Engineer: The target is an archaeal DUF2240 family protein.

Target sequence: MSDELKNILASIFRMGKGSSLSRVEMRNLLVYNLRWFSPEKADRVVESAISSGLVRTEKDGMIVPAFDISSVKLDIDYTPPRDLDLEKMVRPLFERLIDTIMTTGLDRKETVRSINKKVTELNMIFPCAAVFVGIERGADMSAFYPEIENSILFQEGSRVA

Starting minibinder sequence: SKDKIKKLLKDAMDFLKKKGMSEEDIKELFGEVYKYLEEGNIKKALEVFKQRIDLANVKLLKDKIKDYEDMKELYKYKDKVEEFFKESS

The two are predicted to dock like this:
């Protein structure tokens, strides 16, 4: 799933010629230059790239890759699969947090119950509670920190769907 | 009131300092809260304050400071911020 998103991101950042793109530039490349997605789906791809931590937003609003673009191996005729389901490709942060905790041996119900207990007992937001549970279980939660920080900082200002 | 919110902010910052957070990180987290309080924008100050409690949690977890009682204490500050928010709305 994240491999397809990495392929899509590598494609548009290679086309951009620069190290950064605006949200509008990313959408326009996906919609008008590559013609891979509708405007609505392209916006979802951009939001998912941000929420997954594969890109980061700089202070000026420009977006840069958070992974090595040159490491992505693409055929020159690459296109996303026609049956690509963006809902399946882009997993919500809470689902990825749950899955990571489950690798320590808890089932999904136990995992969600443990997280929600911290949410309700401490008034933690869900991602923070999930990281706490993961650390208690011995999971490596470090890959999530940038995305969680970004979601905290930027959720209030995001109105683009 | 503004003075009560400033005291709560100072108490939260002192708590985080005791837990080993650097003065630089504390300033980065809470500088804007103080700014909005001085501007008289109480509602925004409380919104940012609440947000920065969650960010402080992330910074503590990054340093593997995972003591449940410490997180419980940190989040008492968030509870108090929410009480002020209800009063100011």
């Amino acid at each position: 799933m994240s491999d397809e998103l990495k392929n899509i991101l590598a494609s548009i950042f290679r086309m951009g010629k620069g190290s950064s793109l605006s949200r509008v530039e990313m959408r326009n490349l996906l919609v008008y230059n590559l013609r891979w997605f509708s405007p609505e789906k392209a916006d979802r791809v951009v939001e998912s790239a941000i929420s997954s931590g594969l890109v980061r937003t700089e202070k000026d609003g420009m977006i840069v890759p958070a992974f090595d673009i040159s490491s992505v191996k693409l055929d020159i005729d690459y296109t996303p699969p026609r049956d690509l389901d963006l809902e399946k490709m882009v997993r919500p942060l809470f689902e990825r947090l749950i899955d990571t905790i489950m690798t320590t041996g808890l089932d999904r119900k136990e995992t969600v119950r443990s997280i929600n207990k911290k949410v309700t007992e401490l008034n933690m937001i869900f991602p923070c509670a999930a990281v706490f549970v993961g650390i208690e279980r011995g999971a490596d939660m470090s890959a999530f920190y940038p995305e969680i920080e970004n979601s905290i900082l930027f959720q209030e200002g995001s109105r683009v769907a | 009131s503004k003075d009560k919110i400033k005291k709560l902010l100072k108490d939260a910052m002192d708590f985080l300092k005791k837990k080993g957070m650097s003065e630089e990180d504390i300033k980065e987290l809470f500088g804007e809260v103080y700014k909005y309080l001085e501007e008289g924008n109480i509602k925004k100050a409380l919104e940012v304050f609440k947000q920065r409690i969650d960010l402080a949690n992330v910074k503590l977890l990054k340093d593997k400071i995972k003591d449940y009682e410490d997180m419980k204490e940190l989040y008492k500050y968030k509870d108090k911020v929410e009480e002020f928010f209800k009063e100011s709305s």

Analyst: All structures and all changes in binding discussed here are predictions, not measurements.

Engineer: What happens when the binder takes L55F in helix 3 and K78R in helix 4?

Analyst: The variant underperforms the starting design in silico by a wide margin. Originally, L55 rests against the target's E149, I152 and L153, while K78 hydrogen bonds to the backbone of target N123. The altered binder cannot be placed reliably on the target, so there are no new contacts to interpret, and neither change can be blamed alone.

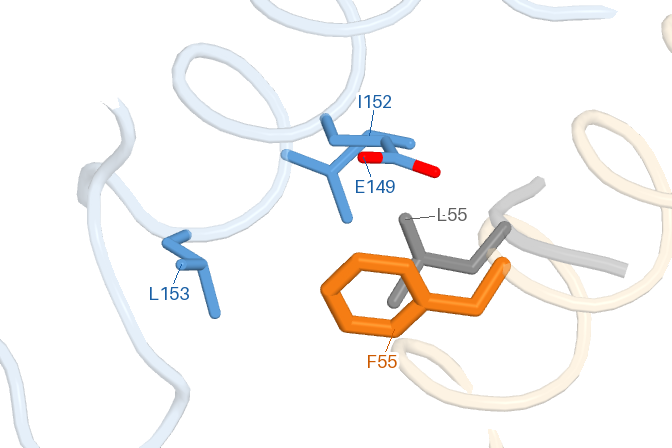
Binder change L55F, with the old side chain in gray, the new one in orange, and target residues E149, I152 and L153 in blue. Only one of the repeated predictions is pictured each time, with dashes for its possible hydrogen bonds; some don't hold up in repeat predictions, and the text doesn't count them.

Engineer: How about Y68M with K78Y, both in helix 4?

Analyst: That pair is inferior to the start by the score. Methionine keeps Y68's contact with target F132 and reaches K118, but gives up L122 and the hydrogen bond to E121. Y78 trades the backbone hydrogen bond at target N123 for a bond to R159, and binder E82 also loses its bond to N123. The new interactions apparently do not repay the lost ones.

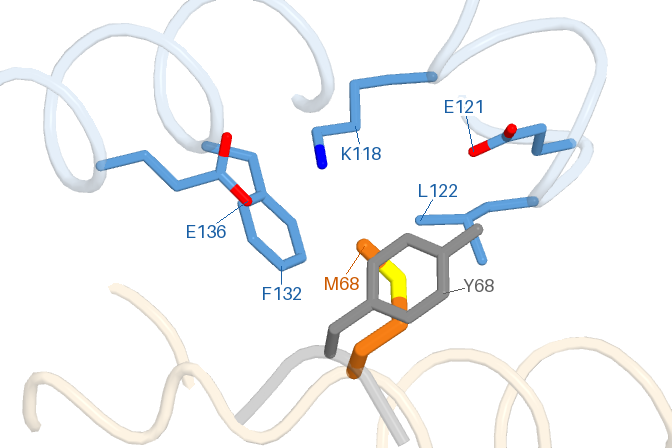
Binder change Y68M beside target K118, E121, L122 and F132.

Engineer: And D79H alone, in the same helix?

Analyst: It underperforms the start in silico. D79 hydrogen bonds to target N123, whereas histidine only grazes it, and the neighboring binder residue K78 lets go of N123 too. An asparagine amide can donate a hydrogen bond to a carboxylate, so the small aspartate probably suits this polar cluster better than a ring does.

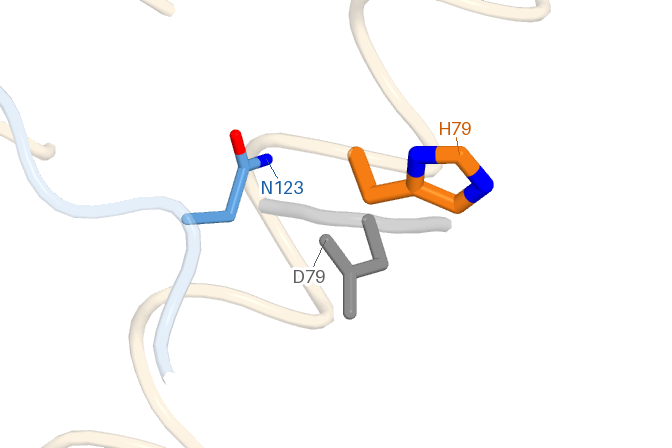
Binder change D79H beside target N123.

Engineer: What does L55E do in helix 3?

Analyst: By the score, it is far inferior to the start. No dependable bound arrangement emerges, so the reason has to be inferred. Leucine lies against the target's hydrophobic I152 and L153 and its acidic E149. Glutamate there would likely bury a charge on a nonpolar surface, right beside another negative charge.

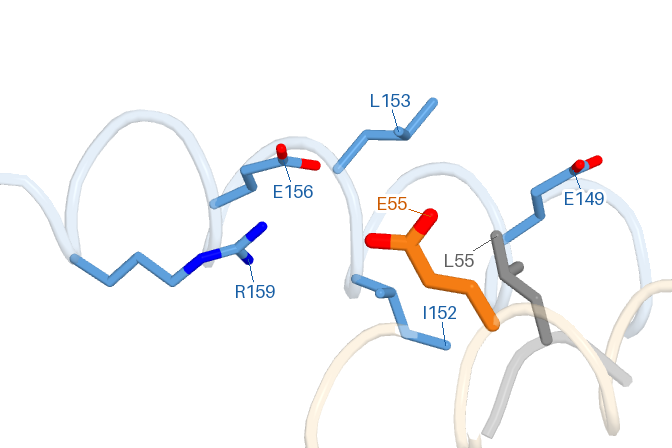
Binder change L55E with target E149, I152, L153, E156 and R159.

Engineer: Suppose D67S, in the loop before helix 4, is combined with K78G.

Analyst: The combination underperforms the starting design in silico. D67 only brushes target F132, and serine makes no lasting contact. Glycine removes K78's packing and hydrogen bond at target N123, and binder Y75 slips off target L122. Glycine also tends to destabilize helices, which makes it a plausible contributor, though this variant cannot separate the changes.

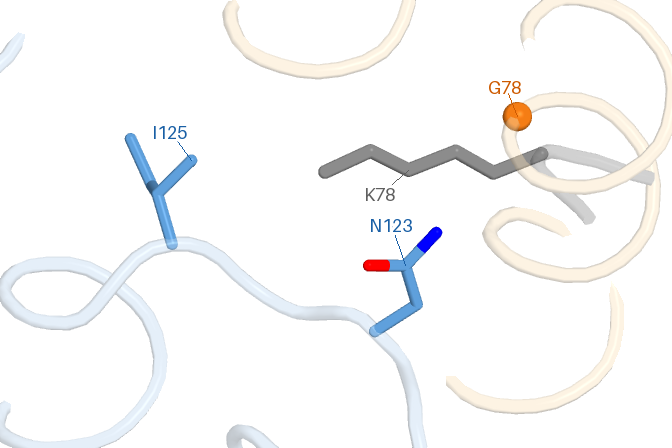
Binder change K78G near target N123 and I125.

Engineer: What about D54T in helix 3 together with Y75H in helix 4?

Analyst: This variant is far inferior to the start by the score. D54 normally sits against target I125, and Y75 lies across L122, N123 and M124, so both changes face the same short stretch of the target. Disturbing it from both helices may be too much, but the modelled complex is too uncertain to show what happens.

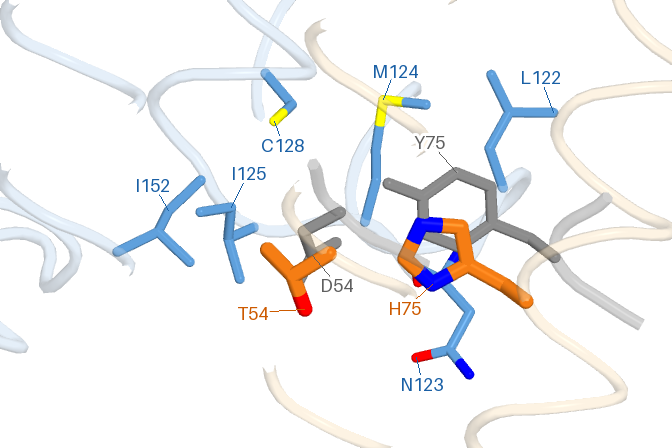
Binder changes Y75H and D54T with target L122, N123, M124 and I125.

Engineer: How does D54M fare by itself?

Analyst: In silico, it underperforms the start. Methionine keeps target I125 and adds I152, and other helix 3 residues gain contacts as well. In helix 4, however, K78 stops packing against target N123 and E82 loses its hydrogen bond there. The extra hydrophobic contact may come at the expense of the fit around that target loop.

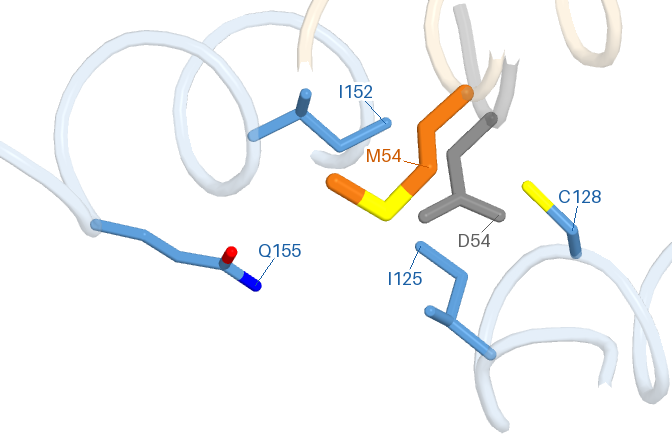
Binder change D54M among target I125, C128, I152 and Q155.

Engineer: And the adjacent changes D54E and L55F?

Analyst: Together they are inferior to the start by the score. E54 touches target I152 as well as I125, and F55 retains leucine's partners, E149, I152 and L153. These contacts do not explain the decline. They do show that phenylalanine can be accommodated in the model, so its bulk alone may not account for the earlier result with K78R.

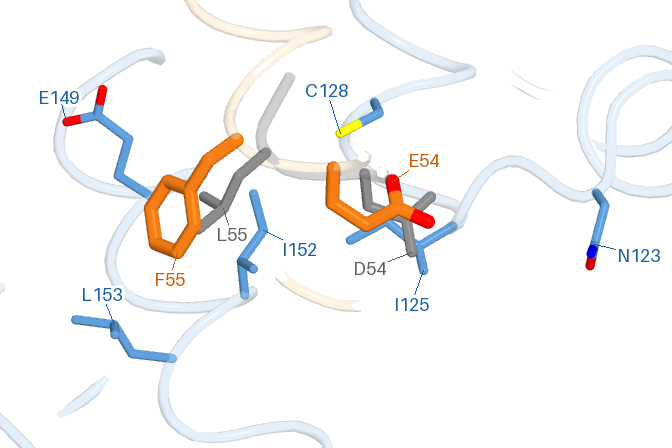
Binder changes L55F and D54E with target I125, E149, I152 and L153.

Engineer: What comes of K62R, near the end of helix 3?

Analyst: It is about level by the score, so the starting design remains the current lead. Like lysine, arginine lies against target Y145 and forms a salt bridge with E149. The backbone of binder L61 loses its hydrogen bond to Y145, with no evident net cost. Either long, positive side chain seems acceptable.

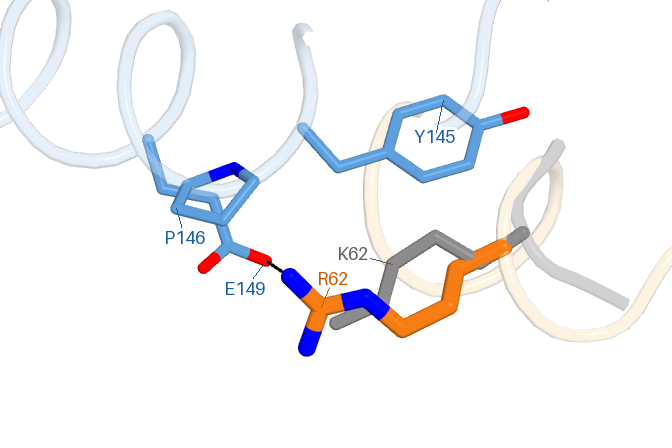
Binder change K62R beside target Y145, P146 and E149.

Engineer: What about Q51N, also in helix 3?

Analyst: It outperforms the start in silico and becomes the current lead. Q51 packs against target I152 and hydrogen bonds to its backbone, while the shorter asparagine only skims I152 and E156. Elsewhere, binder V48 now meets target E156, and binder R52 forms a salt bridge with it. Shortening the side chain may let these neighbors settle closer, even though binder E32 also ends up near the like charge of E156.

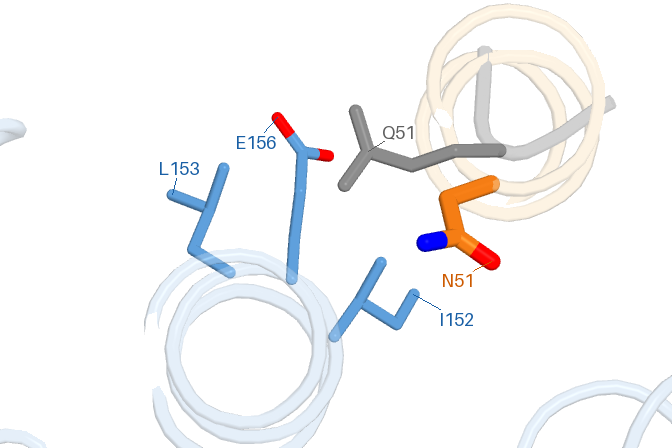
Binder change Q51N with target I152, L153 and E156.

Engineer: With Q51N carried forward, what do R52A and D54L do in that helix?

Analyst: They heavily underperform the current lead in silico. Alanine cannot make R52's salt bridge to target E156, and binder V48 leaves E156 too. L54 adds target I152 to the existing I125 contact, but binder K78 loses its hydrogen bond to target N123, echoing the disturbance seen with D54M. Both changes could contribute.

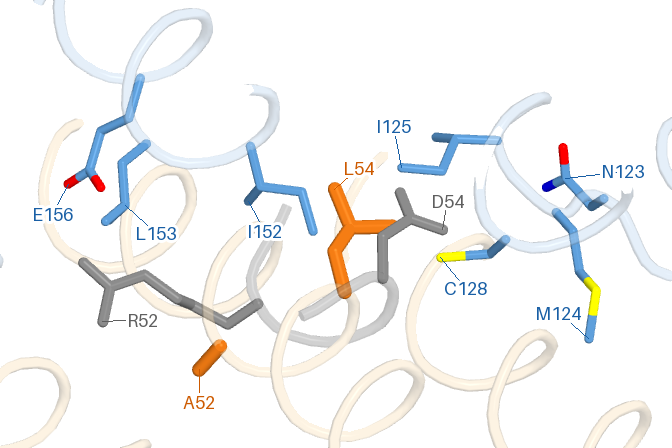
Binder changes D54L and R52A with target N123, I125, I152 and E156.

Engineer: What if the helix 4 tyrosines change, as Y68H and Y75I?

Analyst: The result is inferior to the current lead by the score. H68 keeps target F132 but loses L122 and the hydrogen bond to E121, while I75 keeps L122 and N123 but misses M124. Binder K72 also leaves target L122, and binder K62 loses its salt bridge to E149. The smaller side chains probably cover this surface less well, though their separate costs are unknown.

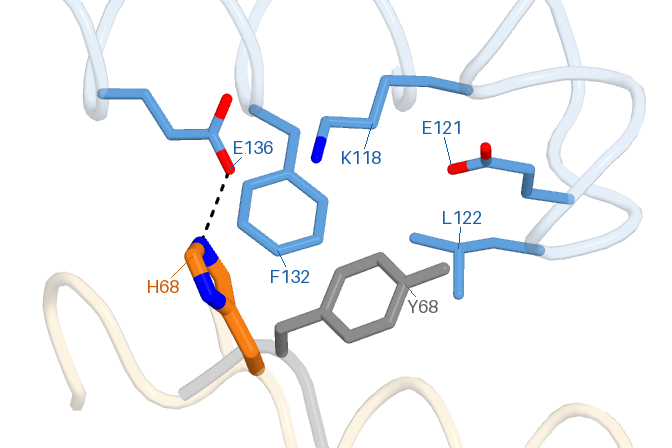
Binder change Y68H beside target K118, E121, L122 and F132.

Engineer: How does V58E in helix 3 turn out?

Analyst: It underperforms the current lead in silico, and the gap is large. Valine sits against target Y145 and E149, whereas glutamate contacts C128 and I148. That puts a carboxylate in largely nonpolar surroundings, where it would presumably shed water without finding a positive partner.

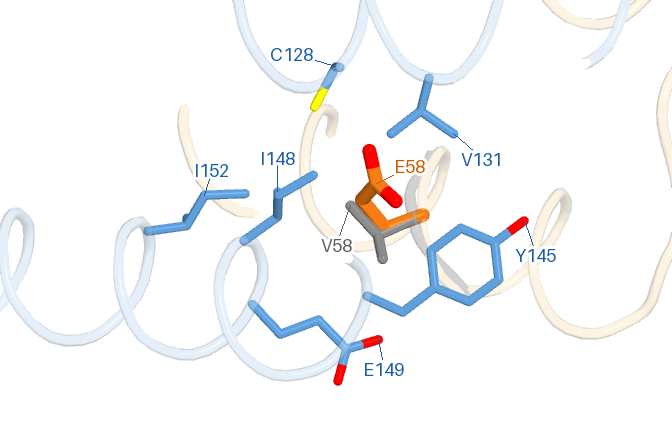
Binder change V58E among target C128, Y145, I148 and E149.

Engineer: And M71W in helix 4?

Analyst: By the score, it is inferior to the current lead. Tryptophan touches target M124 and F132 just as methionine does, but binder L61 loses its contact with F132 and its backbone hydrogen bond to target Y145. The large, rigid ring may crowd a space that flexible methionine already fills, while gaining no new partner.

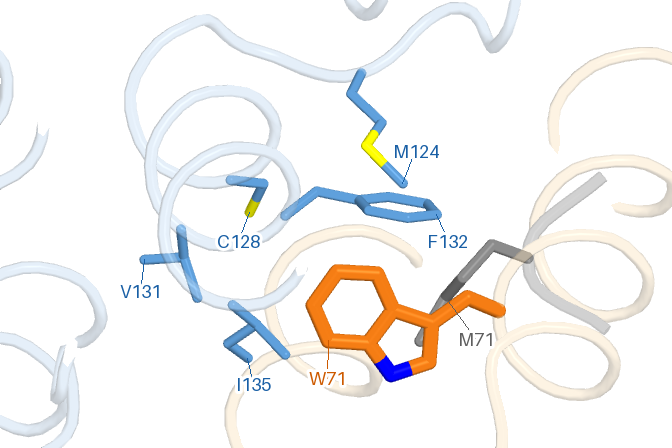
Binder change M71W with target M124, C128, F132 and I135.

Engineer: What does Y75Q do on its own?

Analyst: It roughly ties the current lead in silico and is not kept. Glutamine stays against target L122 while giving up tyrosine's contacts with N123 and M124. An aromatic ring therefore seems dispensable here, which cautions against blaming the earlier paired results simply on the loss of Y75.

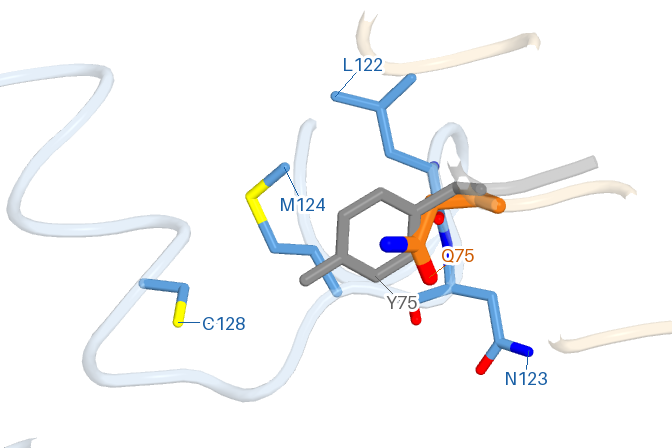
Binder change Y75Q beside target L122, N123 and M124.

Engineer: How about N57F in helix 3?

Analyst: This variant is superior by the score and becomes the current lead, keeping Q51N. Asparagine touches target C128, while phenylalanine extends to M124 and F132 as well. Sulfur-containing and aromatic side chains are good partners for a phenyl ring, so a better-filled hydrophobic patch is the likely reason. The gain comes despite binder L61 losing target V131, F132 and its backbone hydrogen bond to Y145.

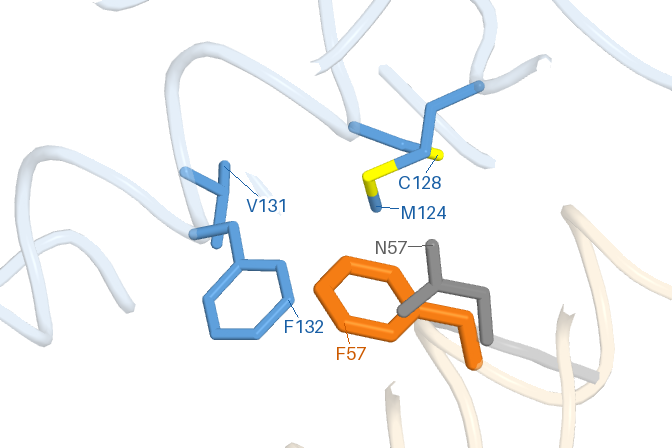
Binder change N57F among target M124, C128, V131 and F132.

Engineer: On that background, what about E32K in helix 2 with D63L in helix 3?

Analyst: The pair outperforms the current lead in silico, and both changes are carried forward. E32 holds a negative charge near target E156, and lysine turns that expected repulsion into a salt bridge. Binder Y36 also gains contact with target V160, and binder E82 hydrogen bonds to N123. Position 63 has no persistent target contact before or after. The charge reversal is the more visible explanation, but no variant isolates it.

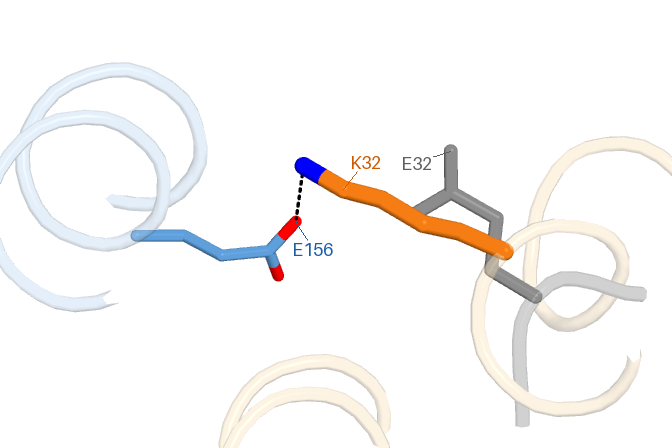
Binder change E32K beside target E156.

Engineer: What happens with L61M and K62G in helix 3?

Analyst: They are about even with the current lead by the score and are not adopted. Methionine preserves leucine's contacts with target I135 and Y145. Glycine loses the salt bridge to E149 and scarcely reaches Y145. Meanwhile, binder F57 gains target V131, and binder E47 replaces Y36 against target V160. Either K62's salt bridge matters little, or these adjustments offset its loss.

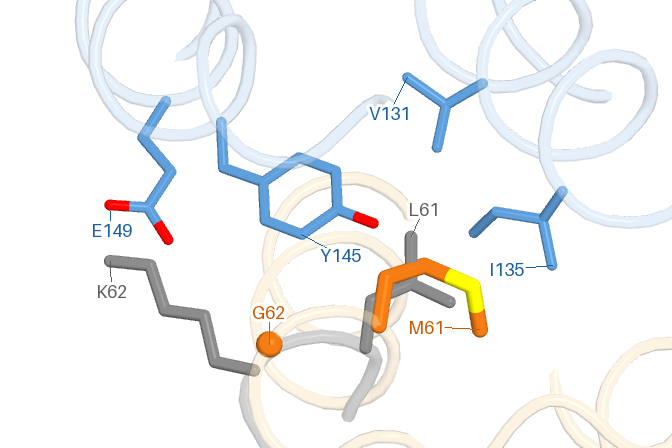
Binder changes L61M and K62G with target V131, I135, Y145 and E149.

Engineer: Which design is best overall?

Analyst: The one carrying E32K, Q51N, N57F and D63L. It is far superior to the start by the score, and its interface is predicted with confidence.

Final sequence: SKDKIKKLLKDAMDFLKKKGMSEEDIKELFGKVYKYLEEGNIKKALEVFKNRIDLAFVKLLKLKIKDYEDMKELYKYKDKVEEFFKESS

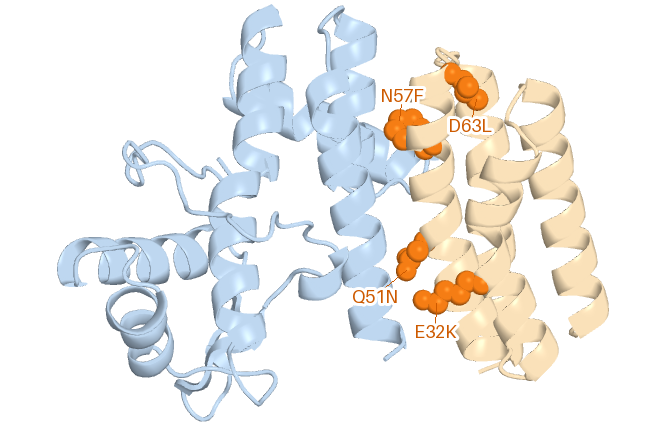
The whole final complex, with the target in pale blue, the binder in pale orange, and side chains that differ from the start as orange spheres.

Engineer: What does this target want from a binder, then?

Analyst: The predictions favor a hydrophobic center on binder helix 3: L55 against target I152 and L153, V58 against Y145, and an aromatic F57 against M124, C128 and F132. From helix 4, they favor flexible M71 on target F132, along with Y68, which combines ring packing with a hydrogen bond to E121.

Around that center, they favor positive side chains at binder positions 32 and 52 facing target E156, with a short asparagine at 51. The target loop appears to prefer polar partners, with binder K78, D79 and E82 hydrogen bonding to N123, and D54 to the backbone of I125. Binder positions 61, 62 and 75 tolerate some substitution.

They disfavor glutamate at 55 or 58 strongly, and also tryptophan at 71 and histidine at 79. Every variant replacing D54 underperforms in silico, even those that add packing, so a new contact should be weighed against what the rest of the interface gives up.